# Shaping a nanobody against ClpS

The target is ClpS from Mycoplana, an adapter that delivers proteins to an ATP-dependent Clp protease. The site is largely helical, spanning Arg34, Glu35, Phe36, Leu39, Arg42, Ala43, Leu85, Glu88 and Ala89, with Pro33 and Phe91 in loops.

Target sequence: MSNKDTAVSPKAAAKLQRPRLYKVILINDDYTPREFVILVLRAVFRMSEDAGYRVMMTAHKMGTCVVVVCARDIAETKATEAVDLAKEAGFPLLFTTEPEG

Starting nanobody, 119 residues: EVQLVESGGGLVQPGGSLRLSCAASGRTFGISLFGWFRQAPGQEREFVALINRDGDNADYSDSAKGRFTISRDNAKNTVYLQMNSLKPEDTGVYFCAAFSLGPRLLAYWGQGTQVTVSS

Predicted complex (target, then binder):
Amino acid sequence: MSNKDTAVSPKAAAKLQRPRLYKVILINDDYTPREFVILVLRAVFRMSEDAGYRVMMTAHKMGTCVVVVCARDIAETKATEAVDLAKEAGFPLLFTTEPEG
Amino acid sequence: EVQLVESGGGLVQPGGSLRLSCAASGRTFGISLFGWFRQAPGQEREFVALINRDGDNADYSDSAKGRFTISRDNAKNTVYLQMNSLKPEDTGVYFCAAFSLGPRLLAYWGQGTQVTVSS
Repeated sequence: MSNKDTAVSPKAAAKLQRPRLYKVILINDDYTPREFVILVLRAVFRMSEDAGYRVMMTAHKMGTCVVVVCARDIAETKATEAVDLAKEAGFPLLFTTEPEG
Repeated sequence: EVQLVESGGGLVQPGGSLRLSCAASGRTFGISLFGWFRQAPGQEREFVALINRDGDNADYSDSAKGRFTISRDNAKNTVYLQMNSLKPEDTGVYFCAAFSLGPRLLAYWGQGTQVTVSS
């Protein structure tokens, strides 16, 4: 029955139930072609062309842009995919991951 | 599967011109970017030019700007690189590349065509 536990739930218990999320962050560079950045955002992160353009331009203006917030293993996998393709093409394009919060 | 076949390479004097062609065949439906890359002996492969599927946006390396033009012929499924004002530094193997949108991003590479700029 959920009498006292429902009435006075500890914040520690609620916090332990929430999974830690991770940001994937695009880092601006001066060498990777614009169309290639947009391609990676569309292919790996499933953005529309317009959304990819906006993320690319934000990173250009601000130095970085958050691409997505998701579970750690997904964030790390997608960042690695994006960086590996850029490496194959000879570009220094970089995506990093860090915890949200 | 996508196959890319380059042609048009050769020996040319400094200041000369060449036009490279890249014929794409197979399942080209998902290709969204085409490009040219080059590699000199003992050096890393470097970007030269990219063009989107529609042919209305192109990117060039600093060394290519103003001298090279990438273009597409959609009817022939062919990508071109017009190279003008060639310099000895442009010598290398030129690779055509295609990049797909799909469940996974894939890169396809041609076998390359040799360009030699020598006096």

Numbering is sequential along each chain and follows no antibody scheme. All structures and effects on binding are a model's estimates, and none has been measured. Each mutant is built on and compared with the reference, the best design so far, which is initially the starting nanobody.

## 1. D59F/F99M

The binder's Asp59, in CDR2, lies against the target's Pro33 and Glu35 and hydrogen-bonds to the Glu35 backbone. Its Phe99, in CDR3, contacts the target's Phe36, Leu39 and Ala89. Predicted affinity falls sharply, and no reliable pose emerges. Losing the carboxylate, the aromatic ring at 99, or both could be responsible.

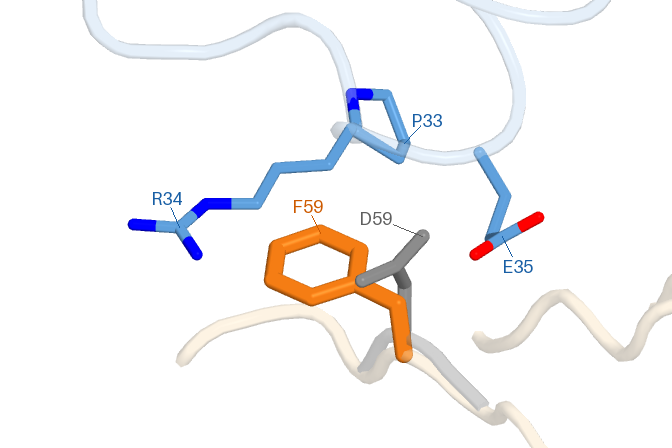
D59F near the target's Pro33, Arg34 and Glu35, laid onto the reference pose, with the old side chain gray, the new one orange and target residues blue. These views use one predicted model apiece and draw its polar contacts as dashes; only those that persist from model to model count as bonds in the text.

## 2. L105M/A107H

In CDR3, Leu105 rests on the target's Leu39, Val40, Ala43 and Leu85, while Ala107 grazes Glu88. Predicted affinity is essentially unchanged, so the reference stays. Met105 meets Phe36, Leu39 and Leu85, and His107 hydrogen-bonds to Glu88. However, the binder's Arg45 and Trp109 lose their hydrogen bonds to that glutamate, so gains and losses may cancel.

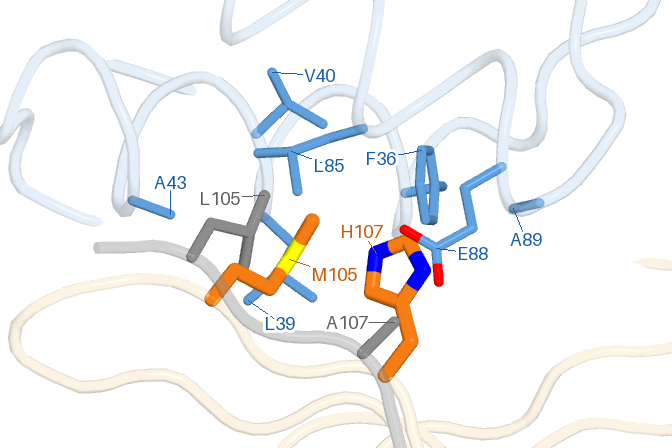
L105M/A107H with the target's Phe36, Leu39, Leu85 and Glu88.

## 3. D59Y/F99H

This mutant replaces Asp59, bonded to the target's Glu35 backbone, and Phe99, set against Phe36, Leu39 and Ala89. The modelled interface deteriorates severely, leaving no trustworthy pose. Tyrosine is bulky and uncharged, and histidine is smaller and more polar than phenylalanine, so either could be at fault.

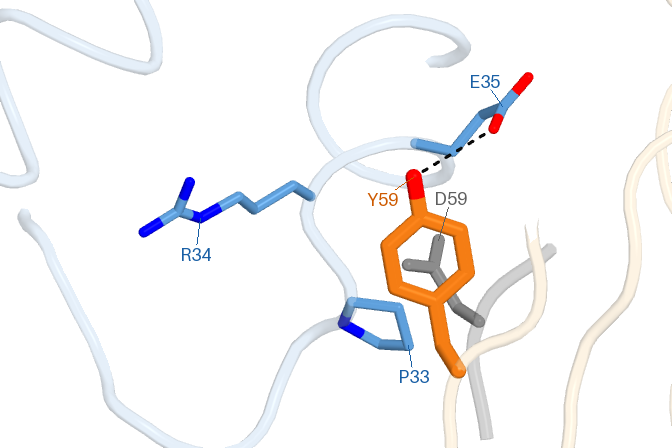
D59Y beside the target's Pro33, Arg34 and Glu35.

## 4. D59L/S100P

Asp59 gives up its polar grip near the target's Pro33, and CDR3's Ser100, which has no consistent target contact, becomes proline. The pair is expected to hurt greatly. The nanobody adopts a different pose, with Leu59 against Glu35 and Phe36 and Pro100 brushing Leu85. Leucine's side chain cannot hydrogen-bond, and proline may also reshape the loop.

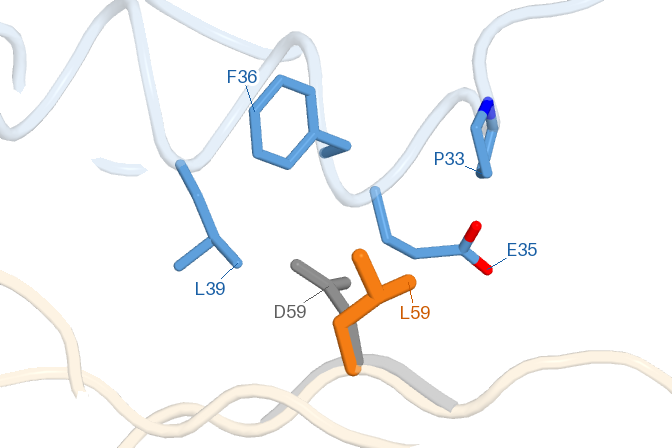
D59L near the target's Pro33, Glu35, Phe36 and Leu39, with the old binder laid onto the new pose.

## 5. D59N/F99Q

Amides replace both Asp59, at the target's Glu35 backbone, and Phe99, on the hydrophobic patch around Phe36. Predicted affinity falls steeply, with no dependable pose. Asparagine keeps aspartate's shape without its charge, but the simultaneous loss of the ring prevents a verdict on charge alone.

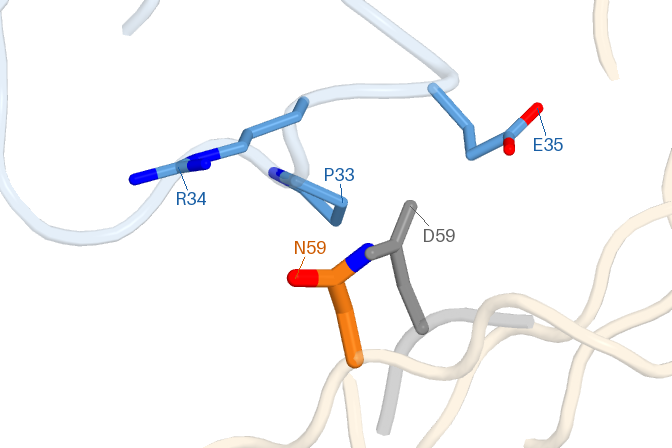
D59N with the target's Pro33, Arg34 and Glu35.

## 6. N57S/D59E

CDR2's Asn57 leans on the target's Glu35, whose backbone bonds to Asp59. The modelled interface improves, and this mutant becomes the reference. Ser57 hydrogen-bonds to Glu35, while Glu59 contacts Pro33 and Arg34 and bonds to the backbones of Arg34 and Glu35.

These residues begin a helix, where exposed backbone NH groups typically welcome a carboxylate. The new bonds may outweigh some lost packing by the binder's Phe37, Phe99 and Leu105, though neither mutation can be credited alone.

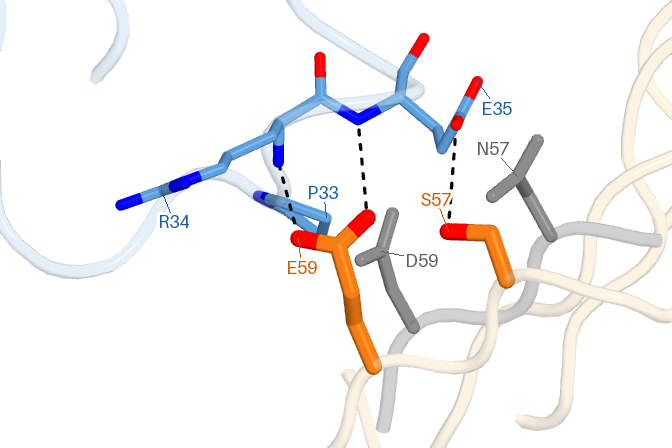
N57S/D59E with the target's Pro33, Arg34 and Glu35.

## 7. S57T/L101R

Ser57 hydrogen-bonds to the target's Glu35, and CDR3's Leu101 touches Leu39, Arg42 and Ala43. Predicted affinity falls. Thr57 keeps the contact without the bond, while Arg101 leaves Ala43 and brings positive charge close to Arg42. Either change could outweigh the packing regained elsewhere.

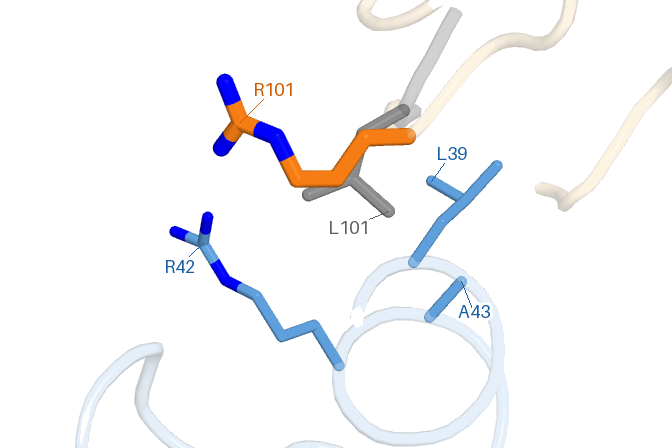
L101R beside the target's Leu39, Arg42 and Ala43.

## 8. F99W

In the reference, Phe99 contacts the target's Phe36 and Ala89. Predicted affinity rises with tryptophan, which is carried forward. Trp99 lies on Phe36 and Leu39, and the binder's Leu105 regains Ala43. The broader ring probably covers this hydrophobic surface more fully.

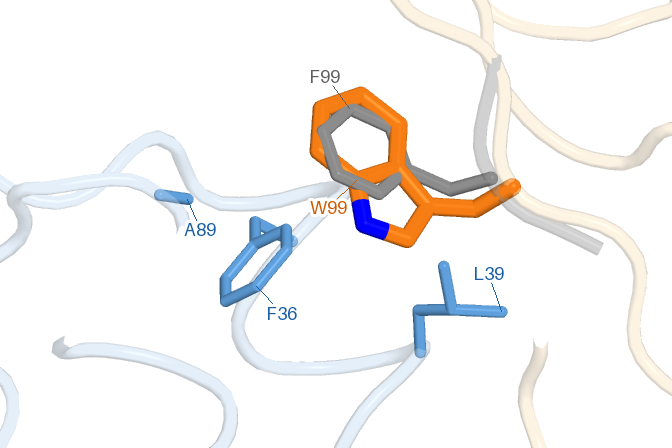
F99W among the target's Phe36, Leu39 and Ala89.

## 9. L105D

Leu105 sits against the target's Leu39, Ala43 and Leu85. The modelled interface fares about the same with aspartate, and leucine is retained. Asp105 makes no lasting contact, but the binder's Leu106 reaches Ala43 and Trp99 reaches Leu85. Neighbors appear to compensate for the missing leucine.

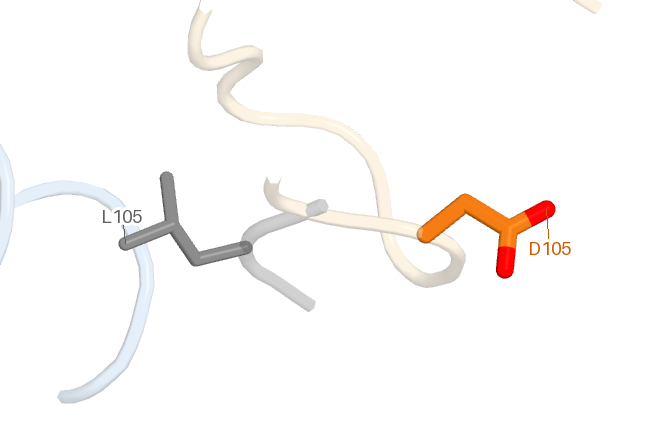
L105D, with the old binder laid onto the new pose and no target residue near enough to draw.

## 10. S32D/W99F

CDR1's Ser32 only skims the target's Leu39 and Arg42, while Trp99 covers Phe36 and Leu39. Together, the mutations are expected to hurt. Asp32 contacts Leu39 and forms a salt bridge with Arg42, and Phe99 returns to Phe36 and Ala89. Given mutant 8, losing tryptophan is the likely cost, which the salt bridge apparently does not repay.

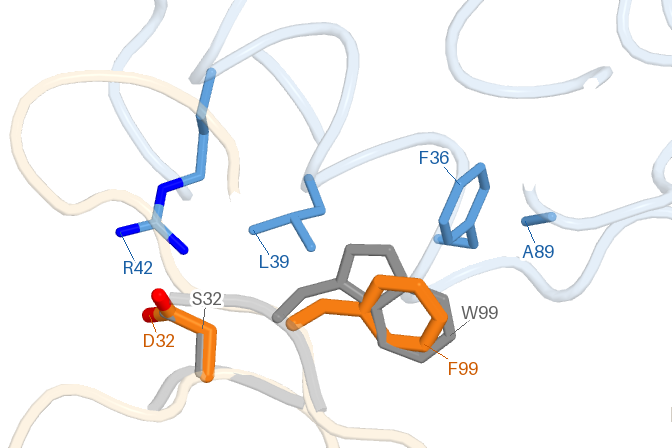
S32D/W99F with the target's Phe36, Leu39, Arg42 and Ala89.

## 11. L33I

The binder's Leu33, in CDR1, nestles against the target's Glu35, Phe36 and Leu39. Predicted affinity holds level, leaving the reference in place. Ile33 keeps Phe36 and Leu39, while the binder's Leu50 picks up Glu35. A similarly sized hydrophobic side chain seems to serve equally well.

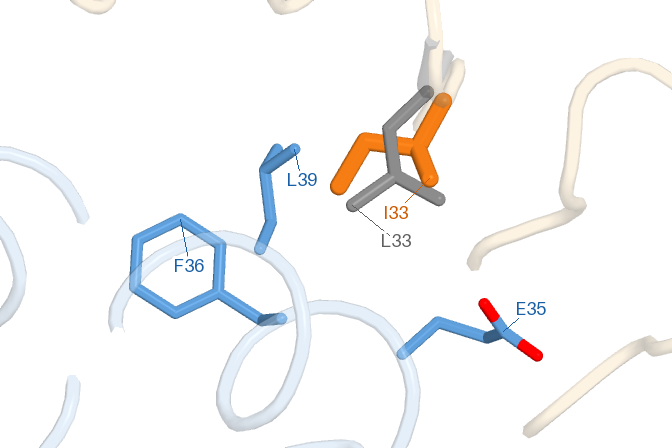
L33I against the target's Glu35, Phe36 and Leu39.

## 12. L33K

Lysine now replaces the same leucine between the target's Glu35, Phe36 and Leu39. The modelled interface deteriorates drastically, and no convincing pose remains. Although Glu35 offers an opposite charge, burying lysine beside Phe36 and Leu39 is probably too costly.

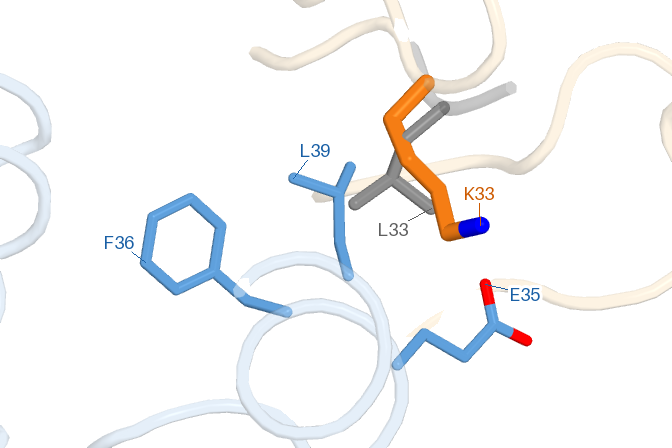
L33K with the target's Glu35, Phe36 and Leu39.

## 13. W99L/L101R

Trp99 contacts the target's Phe36 and Leu39, and Leu101 spans Leu39, Arg42 and Ala43. Predicted affinity falls a long way, and the complex cannot be placed with confidence. Leucine offers less surface than tryptophan, and arginine may again repel Arg42, but their effects cannot be separated.

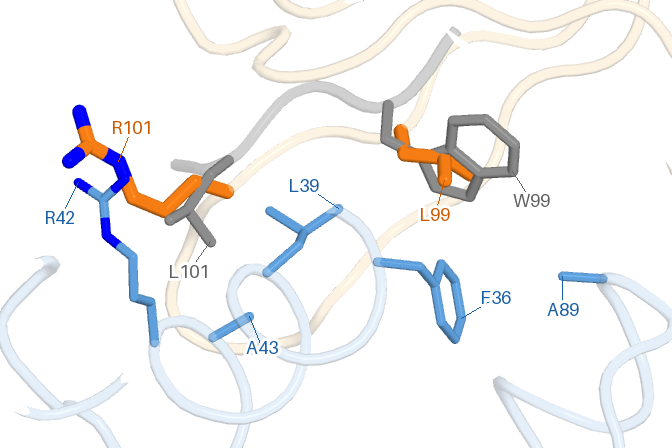
W99L/L101R with the target's Phe36, Leu39, Arg42 and Ala43.

## 14. W99Q

Here only Trp99 changes, withdrawing its ring from the target's Phe36 and Leu39. Glutamine is expected to hurt badly, and it yields no reliable pose. A flexible, polar amide presumably suits this patch poorly, which may also help explain mutant 5.

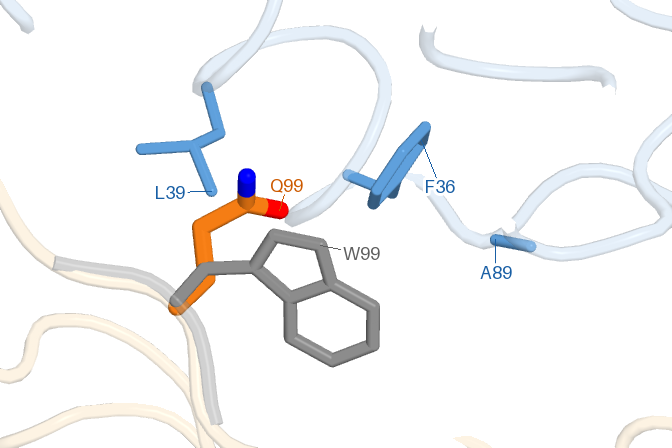
W99Q laid onto the reference pose, near the target's Phe36, Leu39 and Ala89.

## 15. L101Y

Leu101 lies across the target's Leu39, Arg42 and Ala43. With tyrosine there, the modelled interface deteriorates. Tyr101 touches the same residues, so the contacts do not explain the decline.

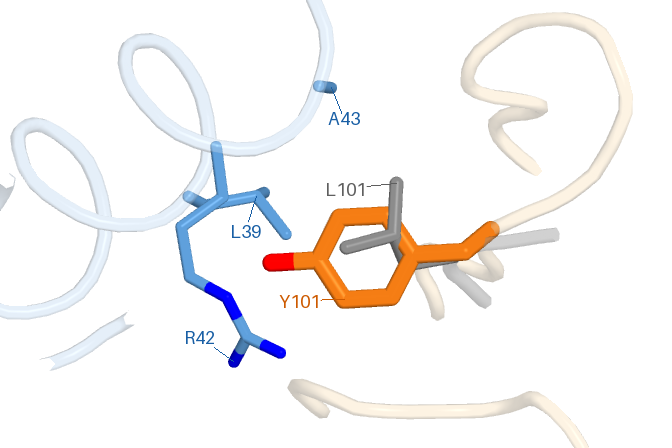
L101Y beside the target's Leu39, Arg42 and Ala43.

## 16. E59Y

Glu59 rests on the target's Pro33 and Arg34 and bonds to the Arg34 and Glu35 backbones. Predicted affinity falls heavily. Tyr59 touches Pro33 and Glu35 without those bonds, and the binder's Ser57 loses its hold on Glu35. This single mutation suggests that packing cannot replace the carboxylate, consistent with mutants 1, 3, 4 and 5.

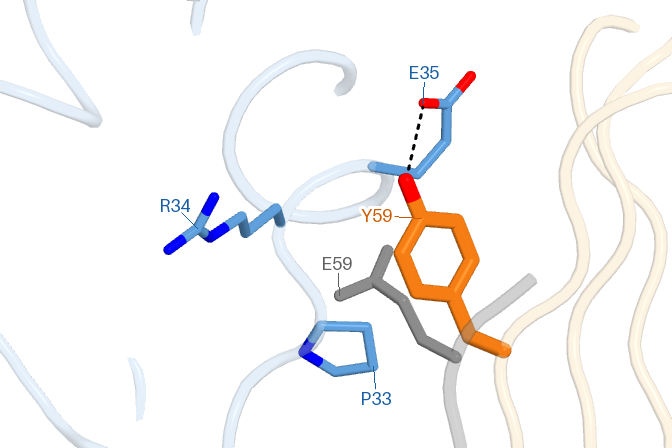
E59Y with the target's Pro33, Arg34 and Glu35.

## 17. L50V

CDR2's Leu50 contacts the target's Pro33. Shortening it leaves predicted affinity much as it was, so the reference stands. Val50 still reaches Pro33, which is apparently sufficient.

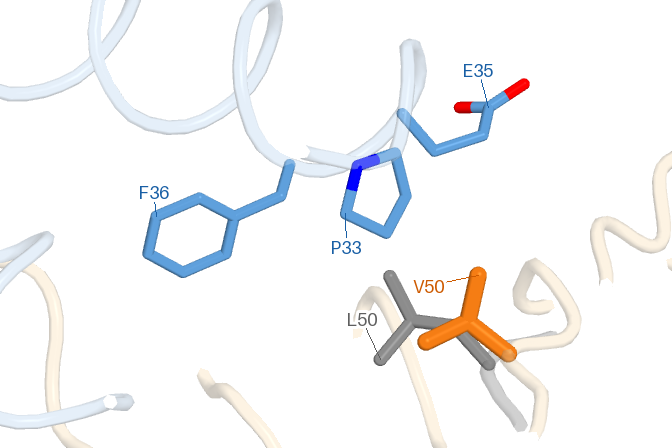
L50V near the target's Pro33, Glu35 and Phe36.

## 18. E59D/A107L

Glu59 holds the target's Arg34 and Glu35 backbones, while Ala107 scarcely reaches Glu88. The modelled interface improves, and both mutations are kept. Asp59 preserves the backbone bonds and contacts Pro33, Arg34 and Glu35, despite sitting near Glu35's like charge. Leu107 packs against Glu88 and Ala89.

Meanwhile, the binder's Arg45 loses its bond to the Glu88 backbone, and Leu101 slips off Leu39 and Arg42. The new contacts may outweigh these losses, but neither mutation is tested alone.

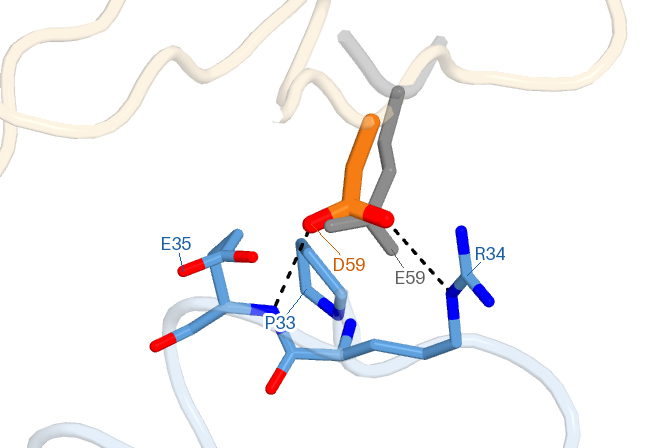
E59D with the target's Pro33, Arg34 and Glu35.

## The resulting design

Mutant 18 is the best overall, with a confidently modelled interface and predicted affinity far above the start. It carries N57S/F99W/A107L, position 59 having returned to aspartate.

Final sequence: EVQLVESGGGLVQPGGSLRLSCAASGRTFGISLFGWFRQAPGQEREFVALINRDGDSADYSDSAKGRFTISRDNAKNTVYLQMNSLKPEDTGVYFCAAWSLGPRLLLYWGQGTQVTVSS

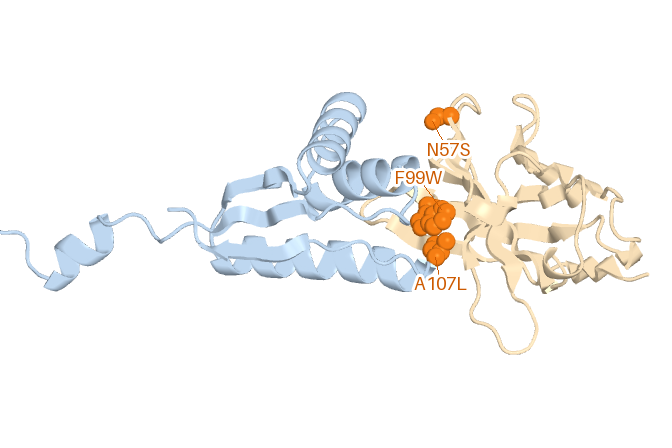
The final complex, with the target pale blue, the binder pale orange and side chains that differ from the start as orange spheres.

## What ClpS wants from a binder

The predictions favor a polar anchor beside a hydrophobic core. The anchor is Asp or Glu at binder position 59, bonding to the target's Arg34 and Glu35 backbones, with Ser57 bonding to Glu35 alongside. The core needs a large aromatic at 99, preferably Trp, and Leu or Ile at 33, both against the target's Phe36 and Leu39.

Around these, the binder's framework residues Phe37 and Phe47 cover the target's Phe91, and Leu or Val at 50 meets Pro33. Leucine is the preferred residue tested at 101, and Leu107 belongs to the best combination. Position 105 is tolerant.

The predictions argue against removing the carboxylate at 59, placing lysine at 33, or putting a smaller or polar residue at 99. They also disfavor tyrosine at 101 and, less certainly, arginine there beside the target's Arg42. An added salt bridge or hydrogen bond does not ensure a predicted gain when other contacts are lost with it.